Redesigning a minibinder against a SnoaL-like domain

The surface this binder covers belongs to a SnoaL-like domain-containing protein from Actinomycetes. It includes a short loop with exposed backbone, a helix bearing aromatic and charged side chains, and a largely nonpolar pocket lined by strands.

Target sequence: MTLDDVIAQQEIRNVLLRYFRAMDRVDNEIGYSIFHDDGVGDYGPGIFSGPGRELIEWLNVYNRTLIASHHQMSNSMIEVNGDRAASETYVNATLIRQEAGDYIVRIVYGRYIDKLSKRDRRWAIDSRFYRRDFFYEQKVADITIGESSPRTAGDPSYAVFAELRS

Starting minibinder, 90 residues: NDEDRERFRRRLEELMEELEKADDEDEIAALMQKIKALARQMMRNKDSVDDELLEMLSRLIFKLAMKMPDDDFDDELAELFDEIRFNIPV

The two are predicted to dock like this:
């Protein structure tokens, strides 16, 4: 493993993390950045197959109906060969919705199987397969939703990153 | 069965065409109700619903949501997703 491979692995890890931020902030612009323009996603039979840009938009139609969500990246194997890479990434996602006044929490365990490439100094996804391994739901009595967690441009994370980049 | 599957396909195609031409709020609201009714029929006849039909339904719901720009309809979308037990990936 070369130093360039180590740098590439960290850059790819940040691409994967931006996907989760895009889902949890319901932010399509962040999500567009993780795919190459011709990148595609296949999220399973009867679900979605098509351009990565449309996949992000499609997912966020659902995500914006949630009270809150939290996508946790877990085990991730990343292999780099020059300007090409492959990864398998596990996710544990918590999705909170309200149904007839009750809070329903869905816990999803899934995996992303990605092919990536570096083009014009940028790593991004060429193709993504998603496979859900299992999930379950729980009815919970109460959930405290923090007012400091807006899914809008007013979330403090935007200002912090913008200040750094300026 | 094949007859029900083909009927669902035609209905989904018809609704997609109507949705693409819909311009005003009343037309879109009426389409929301038609799409909910079709989704209920499909869920009652799951044996006649294959993966292709589920993808068509998902795209139809997506197109509908994009024509409702205000988040005020999110409760109806949430009900629709719950009703069809939408198995959306993360």
């Amino acid at each position: 493993m070369t130093l360039d491979d180590v740098i590439a692995q960290q850059e790819i890890r940040n691409v994967l993390l931006r996907y989760f931020r895009a889902m949890d902030r319901v932010d399509n612009e962040i999500g567009y950045s993780i795919f190459h323009d011709d990148g595609v996603g296949d999220y399973g039979p009867g679900i979605f197959s098509g351009p990565g840009r449309e996949l992000i938009e499609w997912l966020n139609v659902y995500n914006r109906t949630l009270i809150a969500s939290h996508h946790q990246m877990s085990n991730s194997m990343i292999e780099v060969n020059g300007d090409r890479a492959a990864s398998e990434t596990y996710v544990n996602a918590t999705l909170i919705r309200q149904e007839a006044g009750d809070y329903i929490v869905r816990i999803v365990y899934g995996r992303y199987i990605d092919k990536l490439s570096k083009r014009d100094r940028r790593w991004a996804i060429d193709s993504r397969f998603y496979r859900r391994d299992f999930f379950y739901e729980q009815k919970v009595a109460d959930i405290t939703i923090g007012e400091s967690s807006p899914r809008t441009a007013g979330d403090p994370s935007y200002a912090v990153f913008a200040e750094l980049r300026s | 069965n094949d007859e029900d599957r083909e009927r669902f396909r035609r209905r989904l195609e018809e609704l997609m065409e109507e949705l693409e031409k819909a311009d005003d709020e009343d037309e879109i609201a009426a389409l929301m109700q038609k799409i909910k009714a079709l989704a209920r029929q499909m869920m009652r006849n799951k044996d006649s619903v294959d993966d292709e039909l589920l993808e068509m339904l998902s795209r139809l719901i997506f197109k509908l949501a994009m024509k409702m720009p205000d988040d005020d309809f999110d409760d109806e979308l949430a009900e629709l997703f719950d009703e069809i037990r939408f198995n959306i990936p993360v």

Every structure and outcome here comes from computer prediction and evaluation of the interface, and none has been measured.

At the start, the binder's third helix lies along the target's loop at P45 and G46 and its helix around W58. The fourth helix sets F81 against target V61, Y62 and T65, and the binder's tail ends with V90 among target H71, A93, V108 and Y130. Each candidate adds mutations to the running best, initially this design.

Is D51N+E55M an upgrade?

Prediction: No, a downgrade. Binder D51 rests against target P45, a contact N51 gives up. Binder M55 keeps glutamate's contact with target G46 and adds I47, but the extra nonpolar contact apparently does not make up for what the pair loses. The starting design stays the running best.

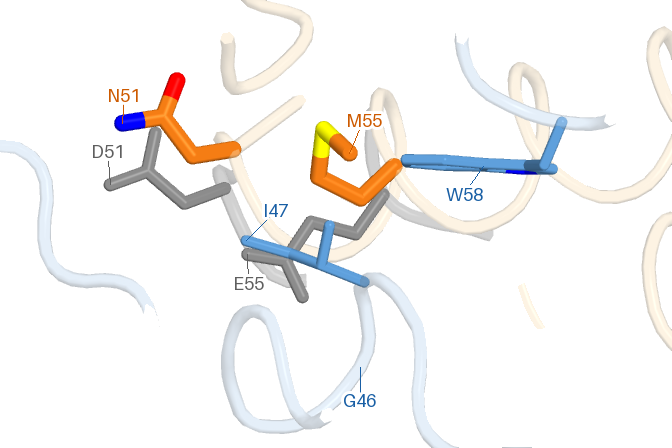
E55M and D51N near target G46, I47 and W58, with the old binder laid onto the new pose, old side chains gray, new ones orange and target residues blue. Only one of the repeated predictions is pictured each time, with dashes for its possible hydrogen bonds; the discussion ignores those that don't recur across predictions.

Would one anticipate L54K+S58N+F62Y+P69E to bind less well than the running best?

Prediction: No; one would anticipate far better binding. Binder S58 only leans on target W58, whereas N58 adds a backbone hydrogen bond with it and bonds to the backbone of target G46 and I47. Binder Y62 keeps phenylalanine's contacts with target E57 and W58, reaches F48 and E54, and hydrogen bonds to E57. Binder K54 touches target G46 as leucine did, and position 69 has no steady contact either way. The new amide and hydroxyl, each finding polar partners, are the likeliest sources of the gain, though neither is tested alone. All four mutations carry forward.

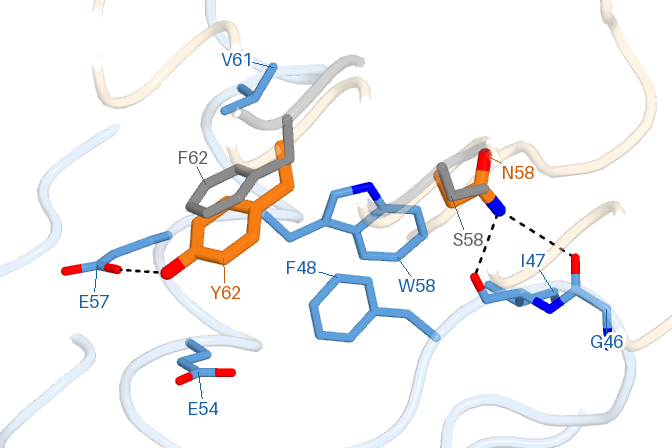
F62Y and S58N with target G46, I47, F48, E54, E57, W58 and V61.

Would D51F+E55N+D70W+P89V be expected to raise or lower binding?

Prediction: Lower it, most likely, and by a lot. The binder can no longer be placed on the target with confidence. In the running best, binder D51 and E55 hold the target's G46 loop, D70 grazes target R64, and P89 lies against target W58 and L59. Without a reliable pose, no single mutation can be blamed, and none is kept.

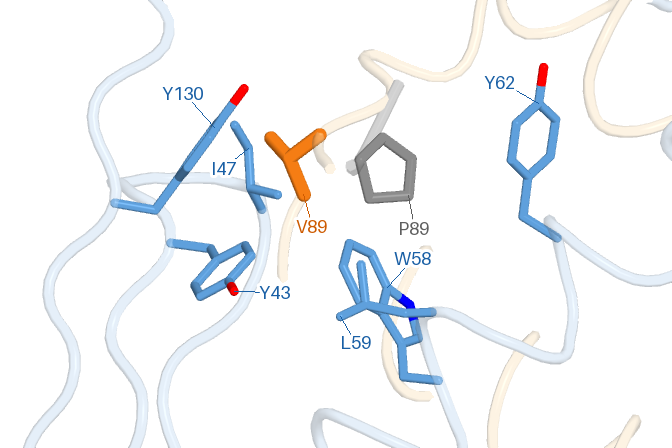
P89V with target Y43, I47, W58, L59, Y62 and Y130.

What does M56E+F86D do to affinity?

Prediction: No discernible effect is expected. Binder position 56 stays off the target. D86 and I88 of the binder gain backbone hydrogen bonds with target R132, while binder V90 loses its contacts with target Y19 and A93. The tail seems to trade one hold for another, and the running best stands.

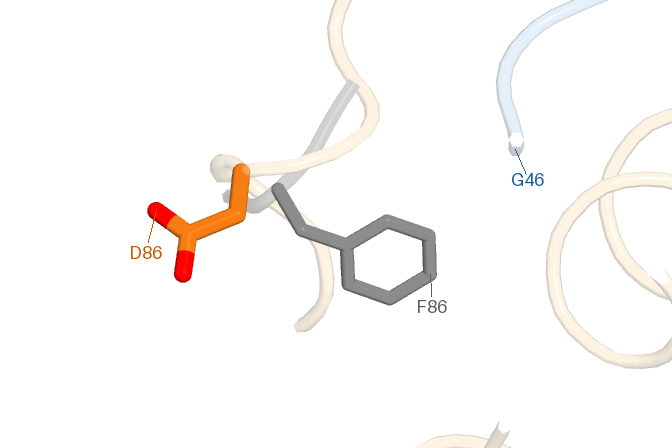
F86D with target G46.

How does E55D+A78L+R85K+V90N stack up against the running best?

Prediction: Far behind it. The shorter binder D55 loses the hydrogen bond to target G46, L78 meets target R97 instead of T65, and K85 drops arginine's salt bridges with target E99 and E137. Binder N90 bonds to target H71 and touches L95, but gives up A93, V108 and Y130, along with backbone bonds to Y19 and Y112. A polar amide plausibly suits this greasy pocket poorly, although the other losses may matter too. The set is discarded.

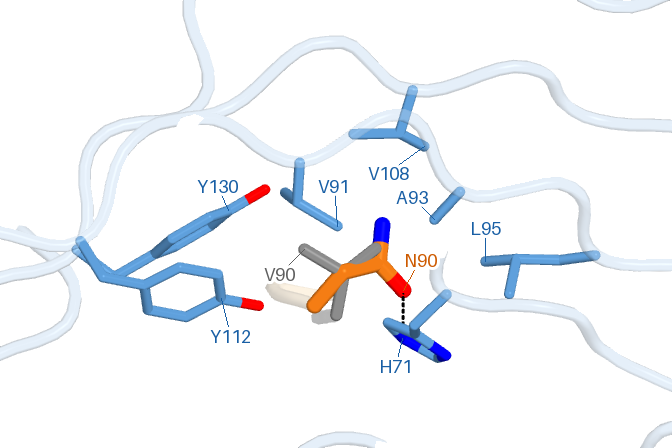
V90N among target H71, V91, A93, L95, V108, Y112 and Y130.

True or false: E55P+R59T would cost the binder some of its binding?

Prediction: True, much of the modelled binding is lost. Binder R59 lies on target F48, bonds to the S49 backbone and pairs with E54; the short T59 reaches none of them. Binder P55 loses the hydrogen bond to target G46, and binder D51 and N58 also shed loop contacts, perhaps because proline distorts their helix. Neither mutation is kept.

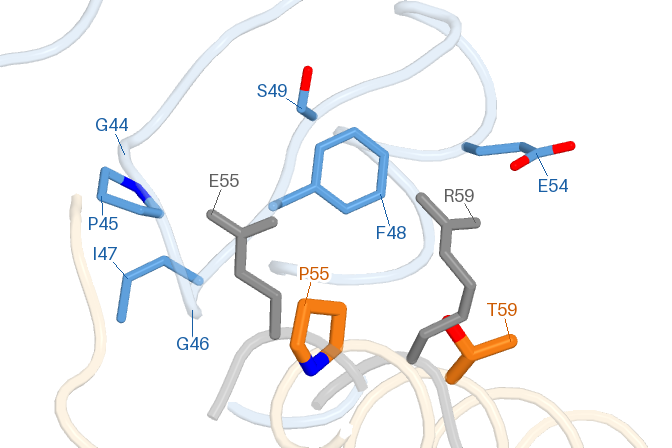
E55P and R59T with target G44 through S49 and E54.

Is K54M+D71E+A78Y an upgrade?

Prediction: No, a downgrade. Binder M54 and Y78 keep the existing contacts with target G46 and T65, while E71 loses a faint touch on target R64. Elsewhere, binder F73 gains R64, but binder D82 loses its salt bridge to target R97 and binder Y62 leaves target F48. The bulky tyrosine may shift the fourth helix, though the contacts give no clear cause. The running best stands.

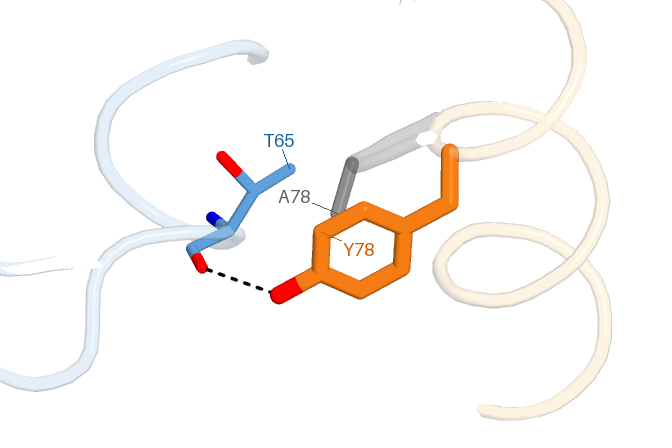
A78Y with target T65.

Would one anticipate weaker binding from Y62H+F86L?

Prediction: Yes, much weaker binding is anticipated. Binder H62 still meets target E57 and W58, but loses F48, E54 and the hydrogen bond to E57. Binder L86 only brushes target R106, where phenylalanine had no steady contact. Histidine is probably too short to span the patch that tyrosine covers. Both mutations are dropped.

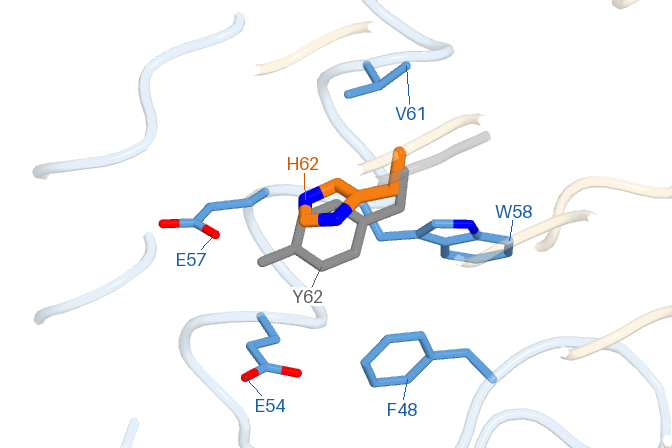
Y62H with target F48, E54, E57, W58 and V61.

Would F81Y+R85G be expected to raise or lower binding?

Prediction: Neither; expected binding is about unchanged. Binder Y81 covers target V61, Y62 and T65 just as phenylalanine does. Binder G85 gives up salt bridges with target E99 and E137, but also removes a positive charge from beside target R97, so these effects may cancel. The running best stays.

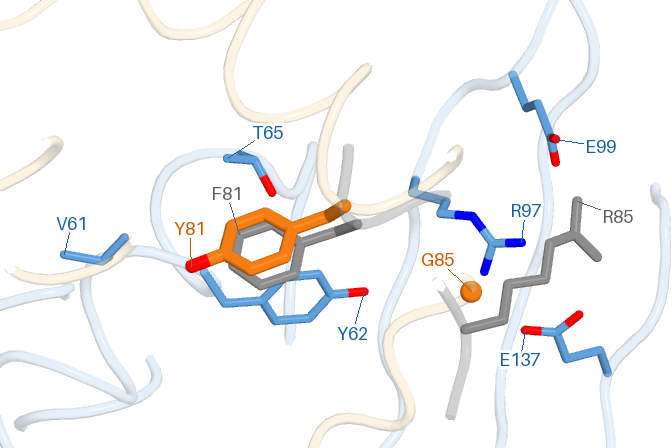
F81Y and R85G with target V61, Y62, T65, R97, E99 and E137.

How does K54M+K63H+I88V+P89N affect affinity?

Prediction: Computed affinity shows no discernible change. Binder M54 stays on target G46, and H63 loses a marginal contact with target E54. In the binder's tail, V88 only skims target Y62 and R132, where isoleucine sat on Y62 and R106, and N89 loses proline's hold on target W58 and L59. Binder F86 now meets target W58, Y62 and R106, which may compensate. Nothing carries forward.

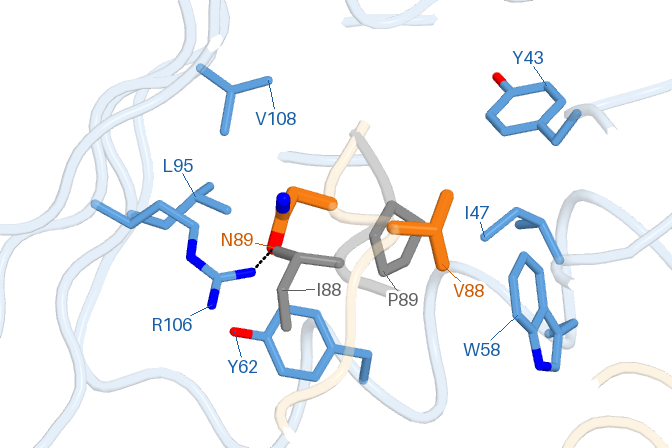
P89N and I88V with target Y43, I47, W58, Y62, L95, R106 and V108.

How does D51S+N58Y+A65Q compare with the running best?

Prediction: Far behind it. No trustworthy arrangement of the complex emerges. Tyrosine removes the binder N58 amide that bonds to the target's loop, serine replaces binder D51 beside that loop, and glutamine adds bulk where binder A65 sits against target V61. Crowding is a reasonable guess, but cannot be confirmed. The set is dropped.

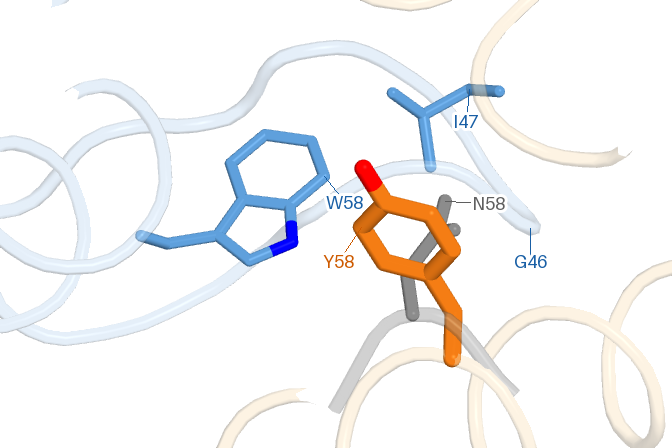
N58Y with target G46, I47 and W58.

True or false: E55R+A78Y+N87L would cost some binding?

Prediction: True, and the predicted loss is large. Binder R55 still touches target G46, but loses the hydrogen bond there and the contact with I47. Binder Y78 and L87 only graze target T65 and I47, which their predecessors lay against. Binder R59 and Y62 also lose contacts, suggesting that the third helix sits less snugly. The running best stands.

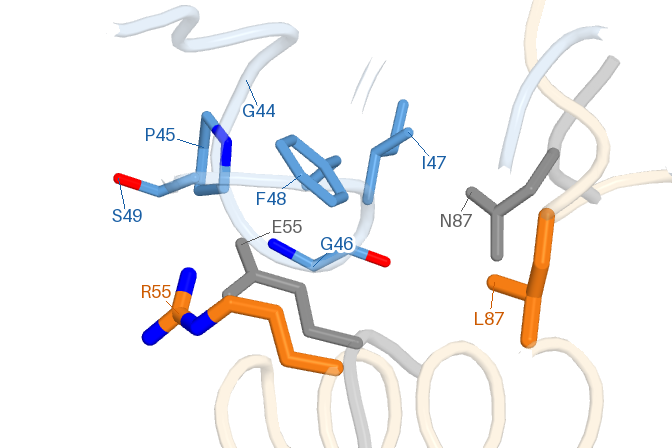
E55R and N87L with target G44 through S49.

Is R59Y+A65G+F86D an upgrade?

Prediction: Yes, an upgrade. Binder Y59 exchanges arginine's polar bonds for ring contact with target F48 and E54. Binder G65 trades alanine's contact with target V61 for a backbone hydrogen bond to R64, while D86 just brushes target R132. Binder M66 and L77 now reach target V61, and the binder M68 backbone bonds to R64. Losing the methyl at 65 may let the helices settle closer, outweighing some lost tail contacts. All three mutations carry forward.

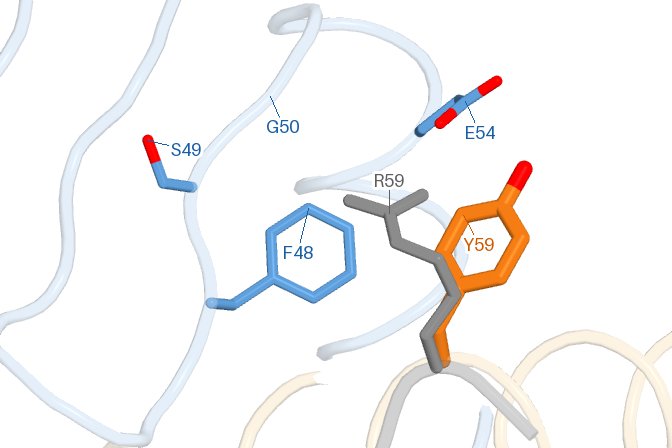
R59Y with target F48, S49, G50 and E54.

Would one anticipate M68R+R85G to bind less well than this new running best?

Prediction: No; one would anticipate better binding. Binder R68 keeps methionine's backbone bond to target R64, and binder E69 and D74 now close around that arginine. Binder G85 sheds a salt bridge with target E99 but escapes the like charges of R97 and R106, while binder P89 gains target Y130. R85G was part of a level candidate earlier, so the gain may depend on R68 or on the changed surroundings. Both mutations are kept.

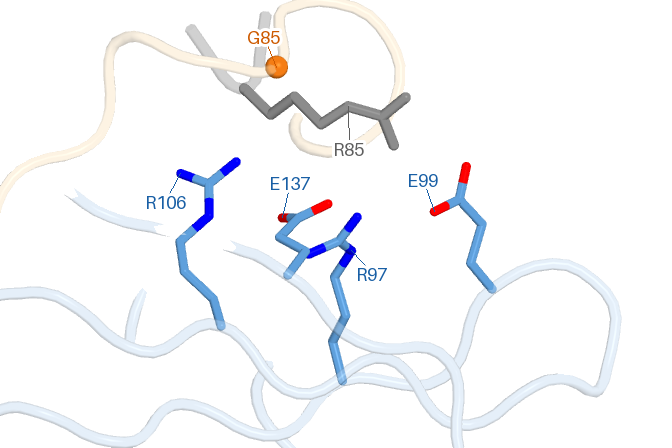
R85G with target R97, E99, R106 and E137.

Would E55K+F81Y+D82I be expected to raise or lower binding?

Prediction: Neither; modelled binding stays about level. Binder K55 still lies along target G46 and I47, replacing the hydrogen bond to G46 with one to S49. Binder Y81 keeps phenylalanine's contacts. Binder I82 touches target R97 and E99, losing aspartate's attraction to the first and repulsion from the second, plausibly an even trade. The running best is unchanged.

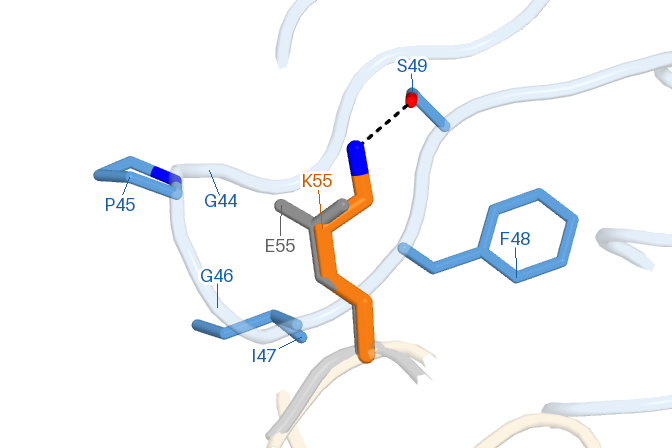
E55K with target G44 through S49.

What is the effect of E13K+R68M+D82I on affinity?

Prediction: Computed affinity decreases. Binder position 13 has no steady contact, and I82 exchanges the salt bridge to target R97 for contact with target Y62 and R106. Binder M68 retains the backbone bond to target R64, but binder E69 and D74 no longer press against it. That loosening may outweigh a new salt bridge from binder D70 to R64. None of the three is kept.

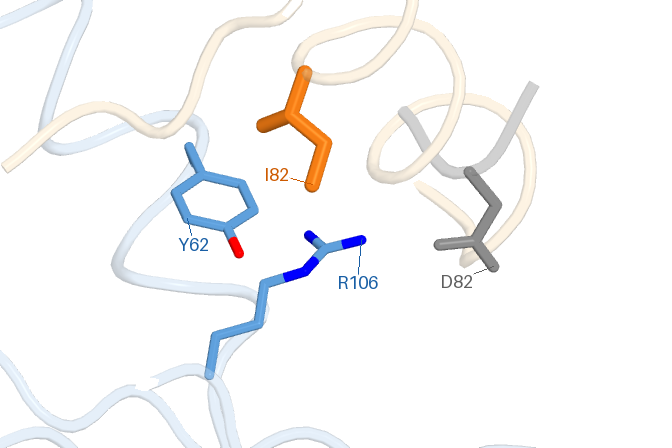
D82I with target Y62 and R106, the old binder laid onto the new pose.

How does R68M+I84A stack up against the running best?

Prediction: Behind it. Binder position 84 has no steady target contact, and M68 again keeps its backbone bond. Yet binder E69 leaves target R64, F81 leaves target T65, and D82 no longer rests on target E99. Both candidates that restore methionine fall behind, hinting that R68 helps arrange its neighbours, though neither isolates it. The running best stays.

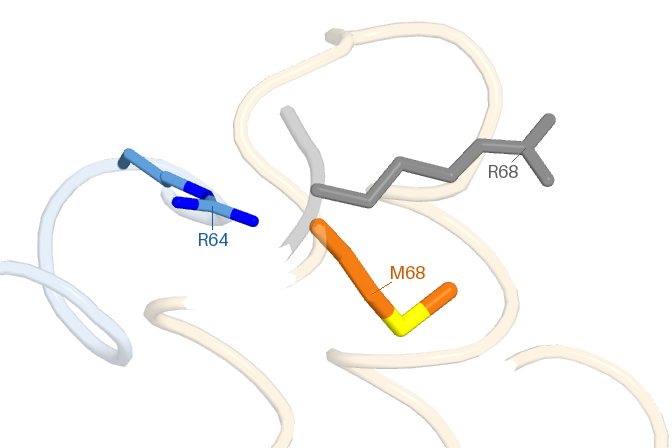
R68M with target R64.

True or false: E55K+F81Y would cost the binder some binding?

Prediction: False; binding is expected to be retained. Binder K55 again bonds to target S49 in place of G46, and Y81 covers the same patch, though binder N58 no longer leans on target W58. The pair is level with or without D82I, suggesting that mutation matters little in this setting. The pair is not adopted.

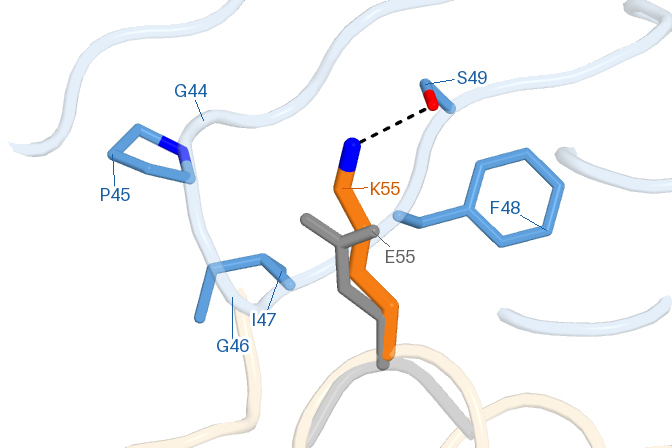
E55K beside target G46, I47, F48 and S49.

The overall best design carries L54K+S58N+R59Y+F62Y+A65G+M68R+P69E+R85G+F86D. It is predicted to bind far better than the start, with a confidently modelled interface.

Final sequence: NDEDRERFRRRLEELMEELEKADDEDEIAALMQKIKALARQMMRNKDSVDDELKEMLNYLIYKLGMKREDDDFDDELAELFDEIGDNIPV

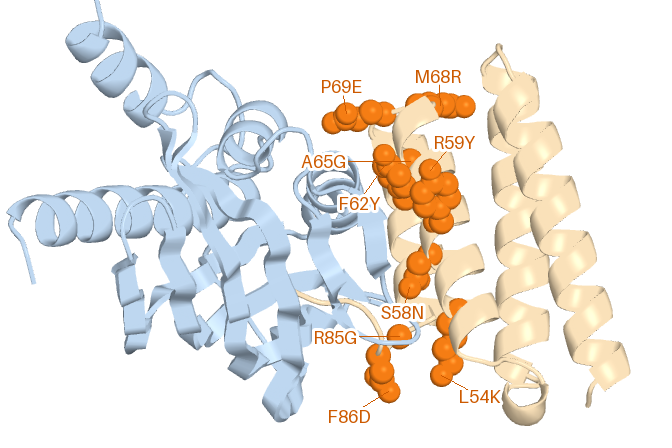
The whole final complex, target pale blue and binder pale orange, with side chains that differ from the start as orange spheres.

Along the binder's third helix, the predictions favor asparagine at 58 to bond with the backbone of target G46 and I47, tyrosine at 62 to cover target W58 and bond to E57, and tyrosine at 59 against target E54. Binder position 55 appears to want a long side chain that both lies along the loop and hydrogen bonds there, as glutamate and lysine do.

Around target R64, they favor a binder with glycine at 65, arginine at 68 and acids at 69 and 74. Either phenylalanine or tyrosine serves at binder position 81, and the best design has no positive charge at 85, near target R97 and R106. Nonpolar valine at binder position 90 suits the pocket, while 88 and 89 can change, at least when binder F86 fills in.

The predictions argue against proline within the third helix and, in the binder generally, against bulk at 58 and 65, short side chains at 59 and 62, large ones at 78 and a polar one at 90. Each of these came alongside other mutations, so each warning remains an inference.